The binder covers a mostly helical surface of a tetratricopeptide repeat protein from Helicobacter pylori, where a patch of aromatic and other nonpolar side chains is bordered by aspartates. It is a 68-residue minibinder that lays two helices across this patch.

Target sequence: MGLQNYYKQDFTQAKKYFEKSCDLNFGMACGALGDLYNDVEKNLIKAAYFYSKACDLNNGSGCGALGFLYGSGKGVEKNLIKAAYFYSKACDLKDGGGCGNLGVLYQNGQVVEKDLTKAAQYISKACKLGDQKACEVLKEK

Starting binder sequence: SLPGDTQEQIMKREAVKQFVKILREAMKQAKQGQASEKVESLIEVAKNFLKKNMSPEAFDKLLKEAKQ

The two are predicted to dock like this:
């Protein structure tokens, strides 16, 4: 831990801002906290908490991330019904990742009746919203 | 990318990645006419972290790309 490597102080300062802003119901800040807990702090329980708050505040990426945690059982008990619900909400909020994951659920028929027409529609929407993985799926056909 | 990266180096690289994501999302919302004091403040917080924790060349490239 050298004097020129103060990233931890910078990180803590930024995180304090996101905490205060999330407490004031800024959904994007709550989603940012979720991302920091999920991918930097590796605290999946707190990540789920802040993604849930972000989603309640209509942050689409927070809903999509929460859906992914339920779909994978990370930080919460695995629940594909909840995953589908949160992916659908994320997609309605213009989150491309949420649309793509919802499309996969329809394609595989995991928690919803298999429906390749709906799967294609959601994957196409995901691509238009910037999900490159979804665009690659469409290109294969 | 360096062999034998410490846990701190791995965490810093992941933090930079997440702040890039945060900045891009916030700047996208600002472009869509949803600029607010909260969105602008979040942009500045993310920019400040990234300016201090990535090379000047990478930071300038990020800002140029984020404005497109």
């Amino acid at each position: 831990m050298g004097l020129q490597n103060y990233y931890k102080q910078d990180f803590t300062q930024a995180k304090k801002y996101f905490e205060k802003s999330c407490d004031l119901n800024f959904g994007m800040a709550c989603g940012a906290l979720g991302d920091l807990y999920n991918d930097v702090e590796k605290n999946l329980i707190k990540a789920a908490y802040f993604y849930s708050k972000a989603c309640d505040l209509n942050n689409g990426s927070g809903c999509g991330a929460l859906g992914f945690l339920y779909g994978s059982g990370k930080g919460v008990e695995k629940n594909l019904i909840k995953a589908a619900y949160f992916y659908s909400k994320a997609c309605d909020l213009k989150d491309g990742g949420g649309c793509g994951n919802l499309g996969v659920l329809y394609q595989n028929g995991q928690v919803v009746e298999k429906d390749l027409t709906k799967a294609a529609q959601y994957i196409s929407k995901a691509c238009k919203l910037g999900d490159q993985k979804a665009c690659e799926v469409l290109k294969e056909k | 990318s360096l062999p034998g990266d410490t846990q701190e180096q791995i965490m810093k690289r992941e933090a930079v990645k997440q702040f890039v994501k945060i900045l891009r999302e916030a700047m996208k919302q600002a472009k869509q006419g949803q600029a607010s004091e909260k969105v602008e403040s979040l942009i500045e917080v993310a920019k400040n972290f990234l300016k201090k924790n990535m090379s000047p060349e990478a930071f300038d490239k990020l800002l140029k790309e984020a404005k497109q």

Nothing here has been tested in an assay: the structures and all changes in binding are a model's predictions. Each candidate edits the running best, which at first is the starting binder.

## Position 29

What happens when Gln29, on the binder's first helix, changes to Arg? Computed binding goes down sharply. Gln29 rests against the target's Met28, and with Arg the model cannot place the binder reliably. A longer, charged side chain may be a poor neighbor for that methionine.

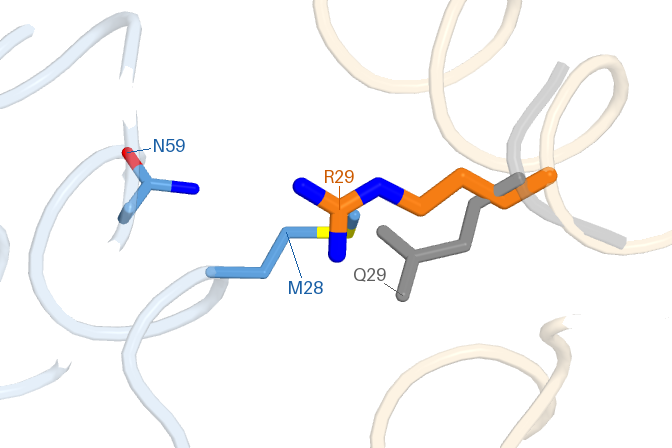
Gln29 to Arg, overlaid on the earlier pose near target Met28 and Asn59, with the old side chain gray, the new one orange and target residues blue. Dashes in these pictures mark polar contacts in a single prediction; the discussion ignores those that don't recur across predictions.

## Positions 12 and 52

How does a candidate with Lys12 to Arg and Lys52 to Arg fare? Computed binding goes far down. Lys12, on the first helix, lies against target Tyr7, while Lys52, on the second, forms a salt bridge with target Asp10. The edited binder sits differently, with Arg12 at target Met28 and Arg52 at target Asp35 and Ser61. Keeping the charges does not keep the pose, though neither edit can be singled out.

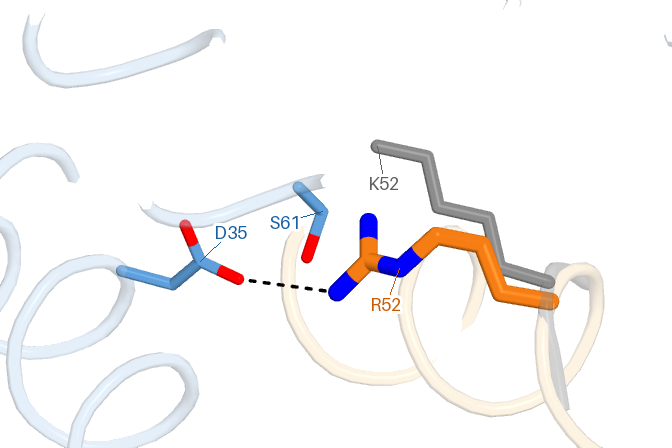
Lys52 to Arg near target Asp35 and Ser61, with the old binder overlaid on the new pose.

## Position 41

What does Ser41 to Glu do on the second helix? Computed binding goes up, and this candidate becomes the running best. Both side chains touch target Tyr17, so the contacts alone do not explain the gain. Glu favors a helix more than Ser does and may reach the tyrosine hydroxyl more easily.

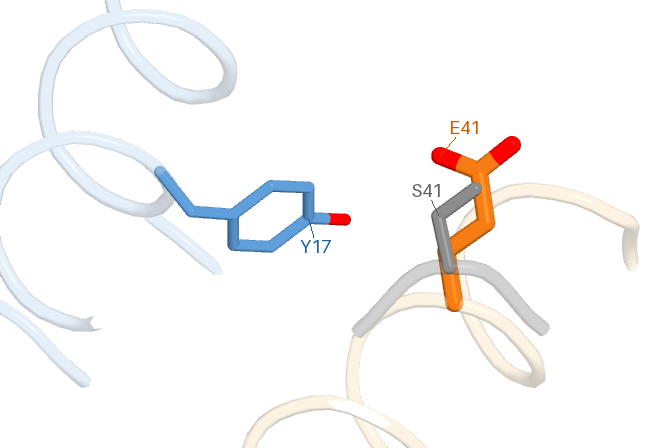
Ser41 to Glu beside target Tyr17.

## Position 19

What follows from Phe19 to Tyr, which adds a hydroxyl? Computed binding drops steeply, and no dependable pose emerges. Phe19 projects from the first helix into the target's Phe11, Ala14, Phe18 and Leu36. In such nonpolar surroundings, a hydroxyl probably lacks either room or a hydrogen-bond partner.

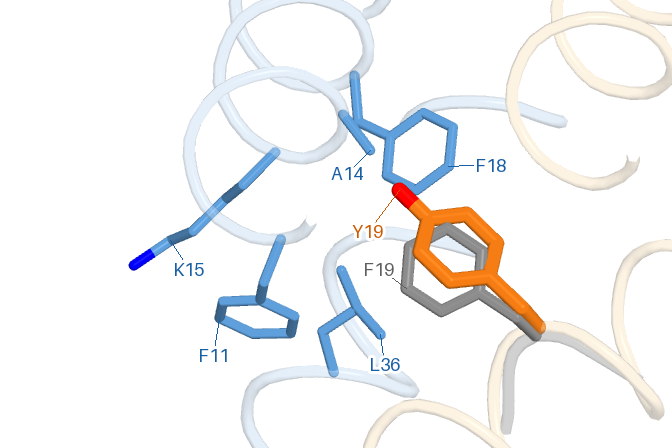
Phe19 to Tyr, overlaid on the earlier pose among target Phe11, Ala14, Phe18 and Leu36.

## Position 42

How does the second helix take Leu42 to Phe? Computed binding goes up, and Phe42 joins Glu41 in the running best. Leu touches the target's Phe18, Phe26 and Met28; Phe keeps these and also reaches Ala29 and Ala32. The ring plausibly fills space above the small alanines. Nearby, binder Ile22 shifts from target Phe18 to Leu36.

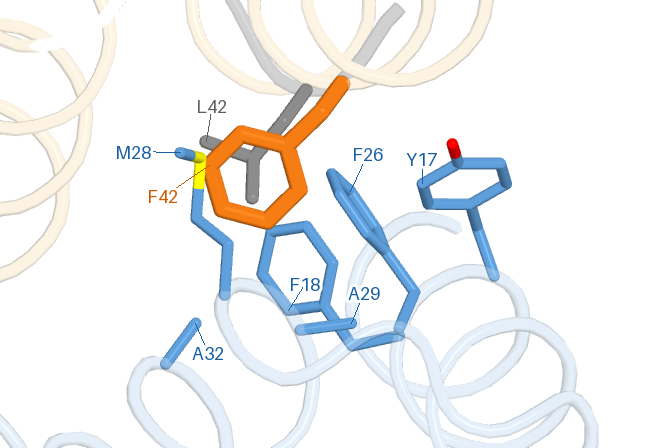
Leu42 to Phe among target Phe18, Phe26, Met28, Ala29 and Ala32.

## Position 22

What is the effect of Ile22 to Tyr on the first helix? Computed binding falls a long way. Ile22 sits against target Ala32 and Leu36, whereas the Tyr candidate has no convincing placement. A large ring with a polar tip may not fit this nonpolar spot, which binder Phe42 also borders.

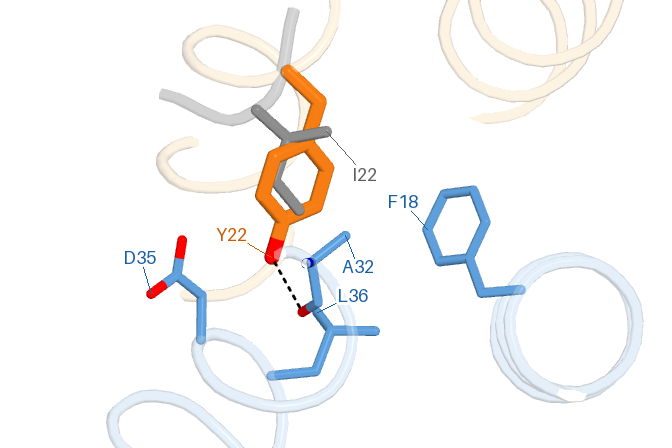
Ile22 to Tyr near target Phe18, Ala32, Asp35 and Leu36.

## Positions 41 and 42

What if Glu41 to Asp is paired with Phe42 to Leu? Computed binding goes down markedly. Asp41 still meets target Tyr17, but Leu42 lacks the ring's contacts with target Phe18 and Ala32, and binder Ile22 moves from target Leu36 back to Phe18. The earlier comparison of Leu with Phe suggests that losing the ring contributes. Asp, a poor helix former, may add to the cost.

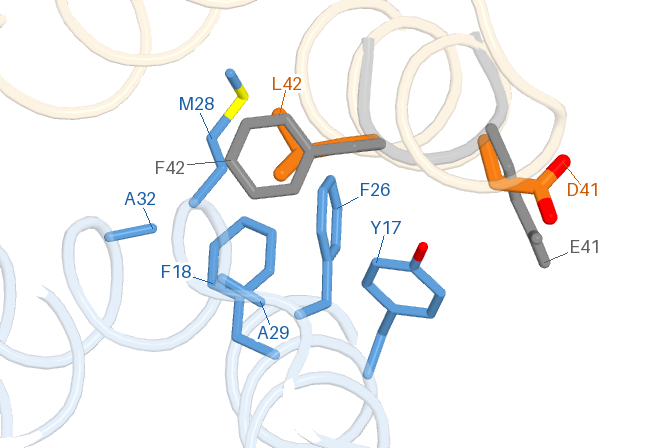
Glu41 to Asp and Phe42 to Leu near target Tyr17, Phe18, Phe26 and Met28.

## Position 26

What comes of Ala26 to Leu on the first helix? The result is a large fall in computed binding. Either residue touches target Met28, but the surroundings rearrange: binder Val39 loses target Phe26, and binder Phe42 trades target Ala32 for Ser21. A new hydrogen bond from binder Gln18 to target Asp39 does not compensate. The extra bulk may push neighboring side chains out of place.

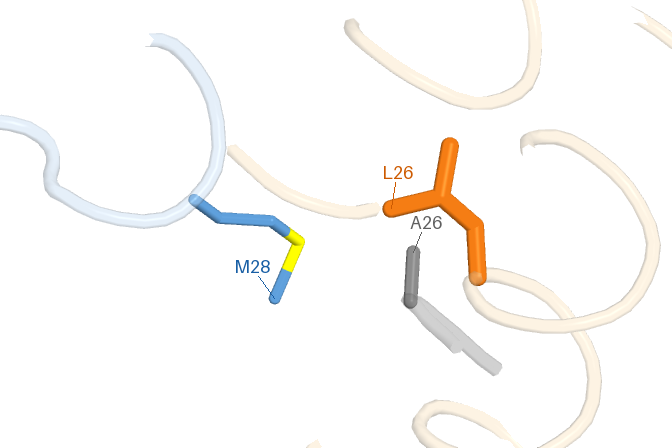
Ala26 to Leu beside target Met28.

## Positions 18 and 53

How do Gln18 to Asn and Asn53 to Asp work together? Computed binding goes down heavily, leaving the pose uncertain. In the running best, Gln18 lies against target Asp39 and Val40, while Asn53 touches target Tyr7 and hydrogen-bonds to Asp10. Asn18 may be too short, and Asp53 may repel the target's Asp10, but the two effects cannot be separated.

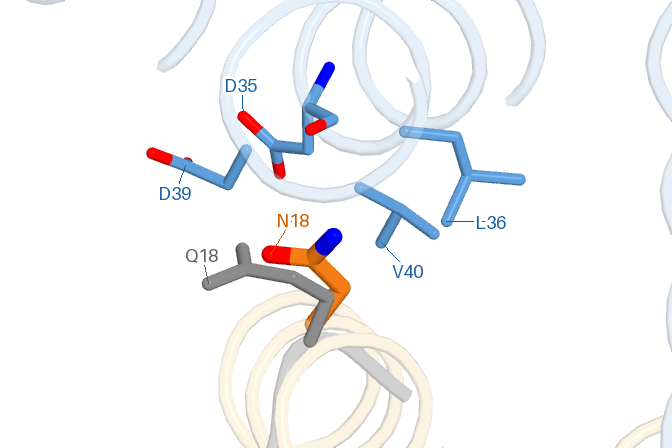
Gln18 to Asn, overlaid on the earlier pose near target Asp35, Leu36, Asp39 and Val40.

## Positions 12 and 53

What happens with Lys12 to Leu plus Asn53 to His? Computed binding plunges, and the model settles on no clear arrangement. Both original residues touch target Tyr7, and Asn53 also bonds to target Asp10. Branched Leu might fit the tyrosine poorly, or the His ring might disturb the hydrogen bond; either edit or both could be responsible.

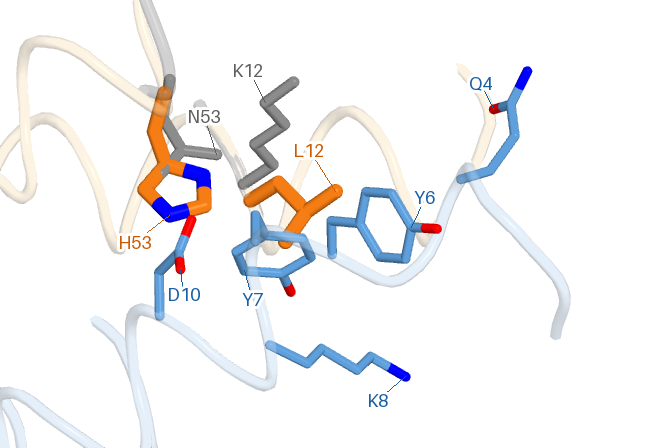
Lys12 to Leu and Asn53 to His, overlaid on the earlier pose near target Tyr7, Lys8 and Asp10.

## Positions 19 and 52

Where do Phe19 to Leu and Lys52 to Val lead? Computed binding goes far down, with no trustworthy pose. The pair removes both the ring that sits by target Phe11 and Phe18 and the salt bridge to target Asp10. Leu may underfill the nonpolar hollow, although its share of the loss is unknown.

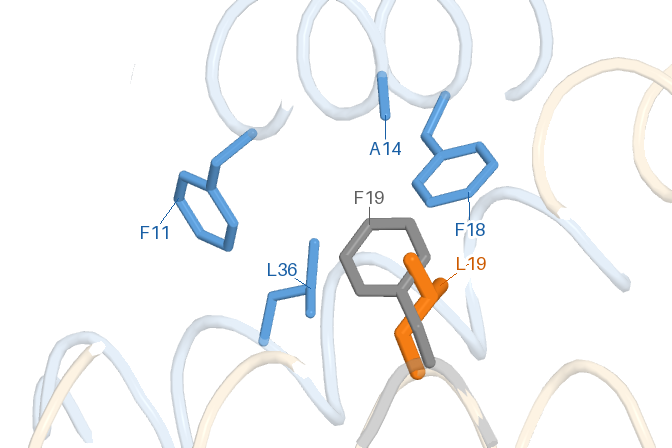
Phe19 to Leu, overlaid on the earlier pose among target Phe11, Ala14, Phe18 and Leu36.

## Position 41 again

What does Glu41 to Asn do? Computed binding stays about level, and the running best keeps Glu. Both side chains only graze target Tyr17. Since a neutral amide serves about as well, the earlier gain over Ser probably does not depend on negative charge, and greater reach or helix preference now looks a doubtful explanation too.

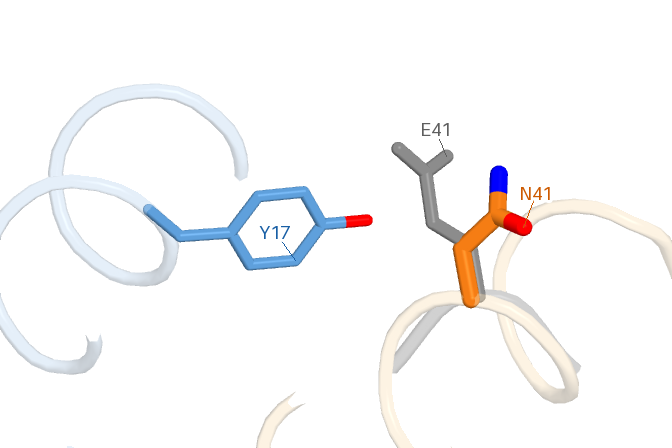
Glu41 to Asn beside target Tyr17.

## Position 22 again

How does Ile22 to Val, one carbon smaller, fare? Computed binding goes down sharply. Val touches target Met28 in place of Ala32 and Leu36. Along the same helix, binder Ala15 loses target Phe11, and binder Gln18 slides from target Asp39 and Val40 to Asp35 and Leu36. Taken with the Tyr candidate, this suggests that the size and shape of Ile help seat the first helix.

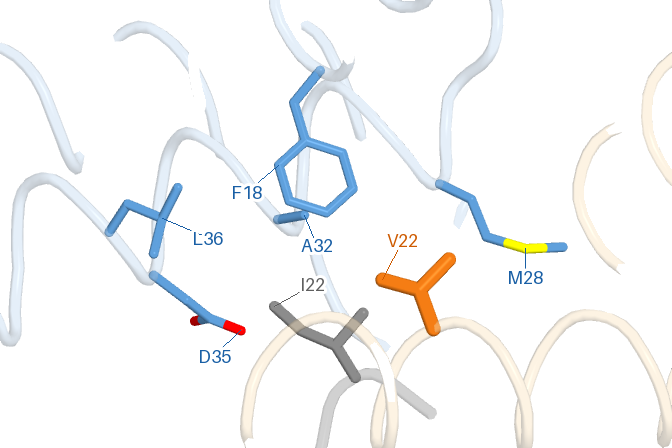
Ile22 to Val among target Phe18, Met28, Ala32 and Leu36.

## Position 28

What is the effect of Lys28 to Met on the binder's first helix? Computed binding is essentially unchanged, so Lys stays. Its hydrogen bond to the backbone of target Leu129 gives way to a faint contact with that residue, and binder Glu14 is no longer close to the like-charged target Asp39. The bond may be worth little, or the changes may offset each other.

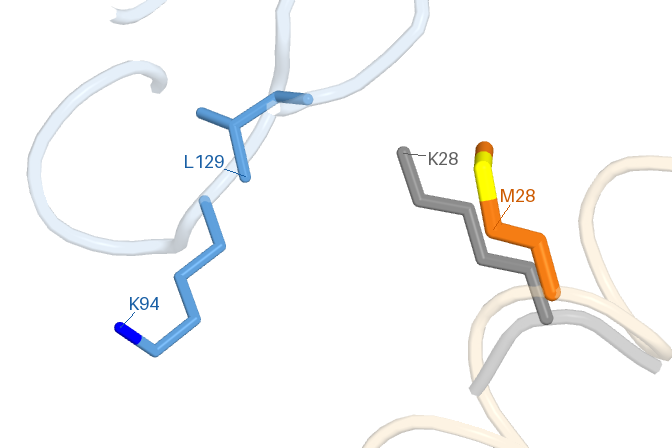
Lys28 to Met near target Lys94 and Leu129.

## Position 8

What follows from Glu8 to Ser, early in the first helix? Computed binding holds roughly steady, and the edit is not carried forward. Glu rests against target Tyr7 and Lys8, whereas Ser hydrogen-bonds to target Gln4, and binder Phe49 gains contact with target Tyr7. This end of the interface seems to accept different polar arrangements.

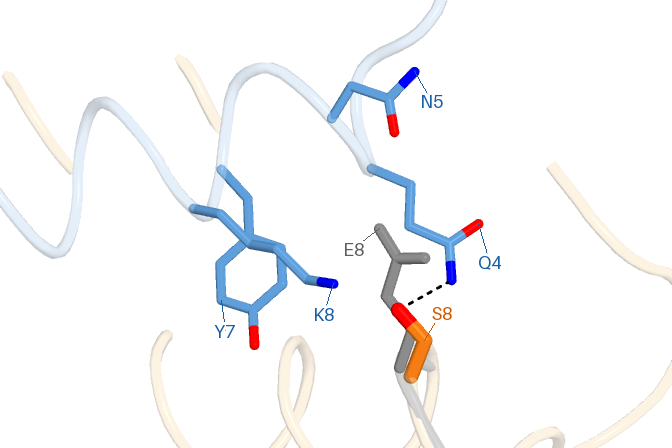
Glu8 to Ser near target Gln4, Asn5, Tyr7 and Lys8.

## Position 12

What does Lys12 to Val do on its own? Computed binding goes down steeply, and the binder's placement becomes unreliable. The long, flexible Lys chain lies against target Tyr7, which the short, branched Val may fail to reach; Val also suits a helix less well. Position 12 may therefore have contributed to the losses in the paired candidates with Arg and Leu.

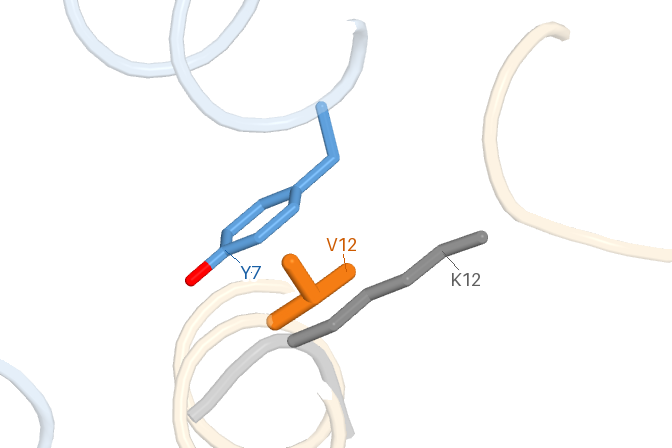
Lys12 to Val, overlaid on the earlier pose beside target Tyr7.

## Positions 11 and 39

How does a candidate with Met11 to Gln and Val39 to Leu fare? Computed binding goes up, and both edits enter the running best. On the first helix, Met11 only brushes target Tyr7 and Val40, while Gln sits against both and hydrogen-bonds to the tyrosine. On the second, Leu39 keeps Val's contacts with target Phe26 and Met28.

Elsewhere, binder Lys38 gains a hydrogen bond to the backbone of target Leu24, and target Tyr7 meets binder Phe49 in place of Asn53. Binder Lys28 loses its bond to target Leu129, and binder Lys52 its salt bridge to target Asp10. The gain could reflect the new polar contacts, a snugger Leu, or both; neither edit is tested alone.

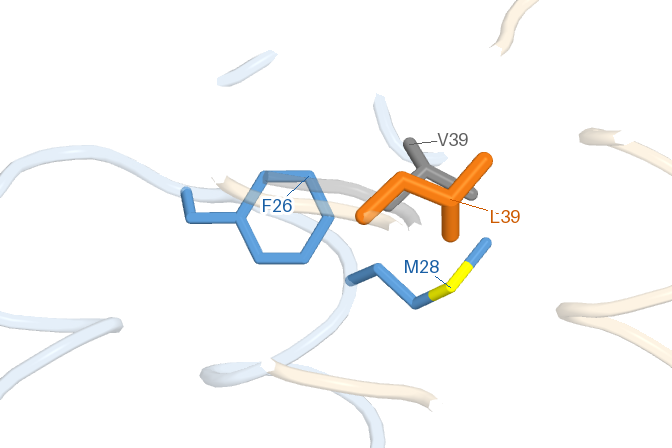
Val39 to Leu beside target Phe26 and Met28.

## What this target wants

The best design overall carries Met11 to Gln, Val39 to Leu, Ser41 to Glu and Leu42 to Phe. Its computed binding is far above that of the start, and its interface is predicted with confidence.

Final binder sequence: SLPGDTQEQIQKREAVKQFVKILREAMKQAKQGQASEKLEEFIEVAKNFLKKNMSPEAFDKLLKEAKQ

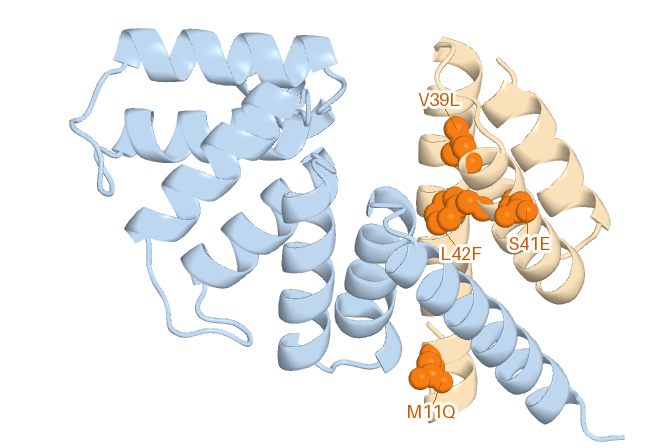
The whole final complex, with the target pale blue, the binder pale orange and side chains that differ from the start as orange spheres.

The predictions favor a closely fitted nonpolar center. On the binder, that means Phe19 against target Phe11, Ala14, Phe18 and Leu36; Phe42 across target Phe18, Phe26, Met28, Ala29 and Ala32; and Ile22 at target Ala32. Binder Ala15, Val45 and Phe49 extend this surface, though no candidate varies them. Beside target Met28, the binder does better with a small Ala26 and a neutral Gln29.

Around that center, the predictions favor binder Lys12 against target Tyr7, Glu or Asn at 41 beside target Tyr17, and the binder's Gln11 and Leu39 taken as a pair. Binder Gln18, Lys52 and Asn53 offer polar side chains to the target's aspartates, but they are only edited in pairs, so their individual importance is uncertain. Binder positions 8 and 28 tolerate the one alternative tried at each.

The predictions argue against Tyr at binder position 19, Tyr or Val at 22, Leu at 26, Arg at 29 and Val at 12. Added bulk appears to help only where there is room for it, as at 42, and in the center even one extra hydroxyl or one missing carbon can send computed binding far down.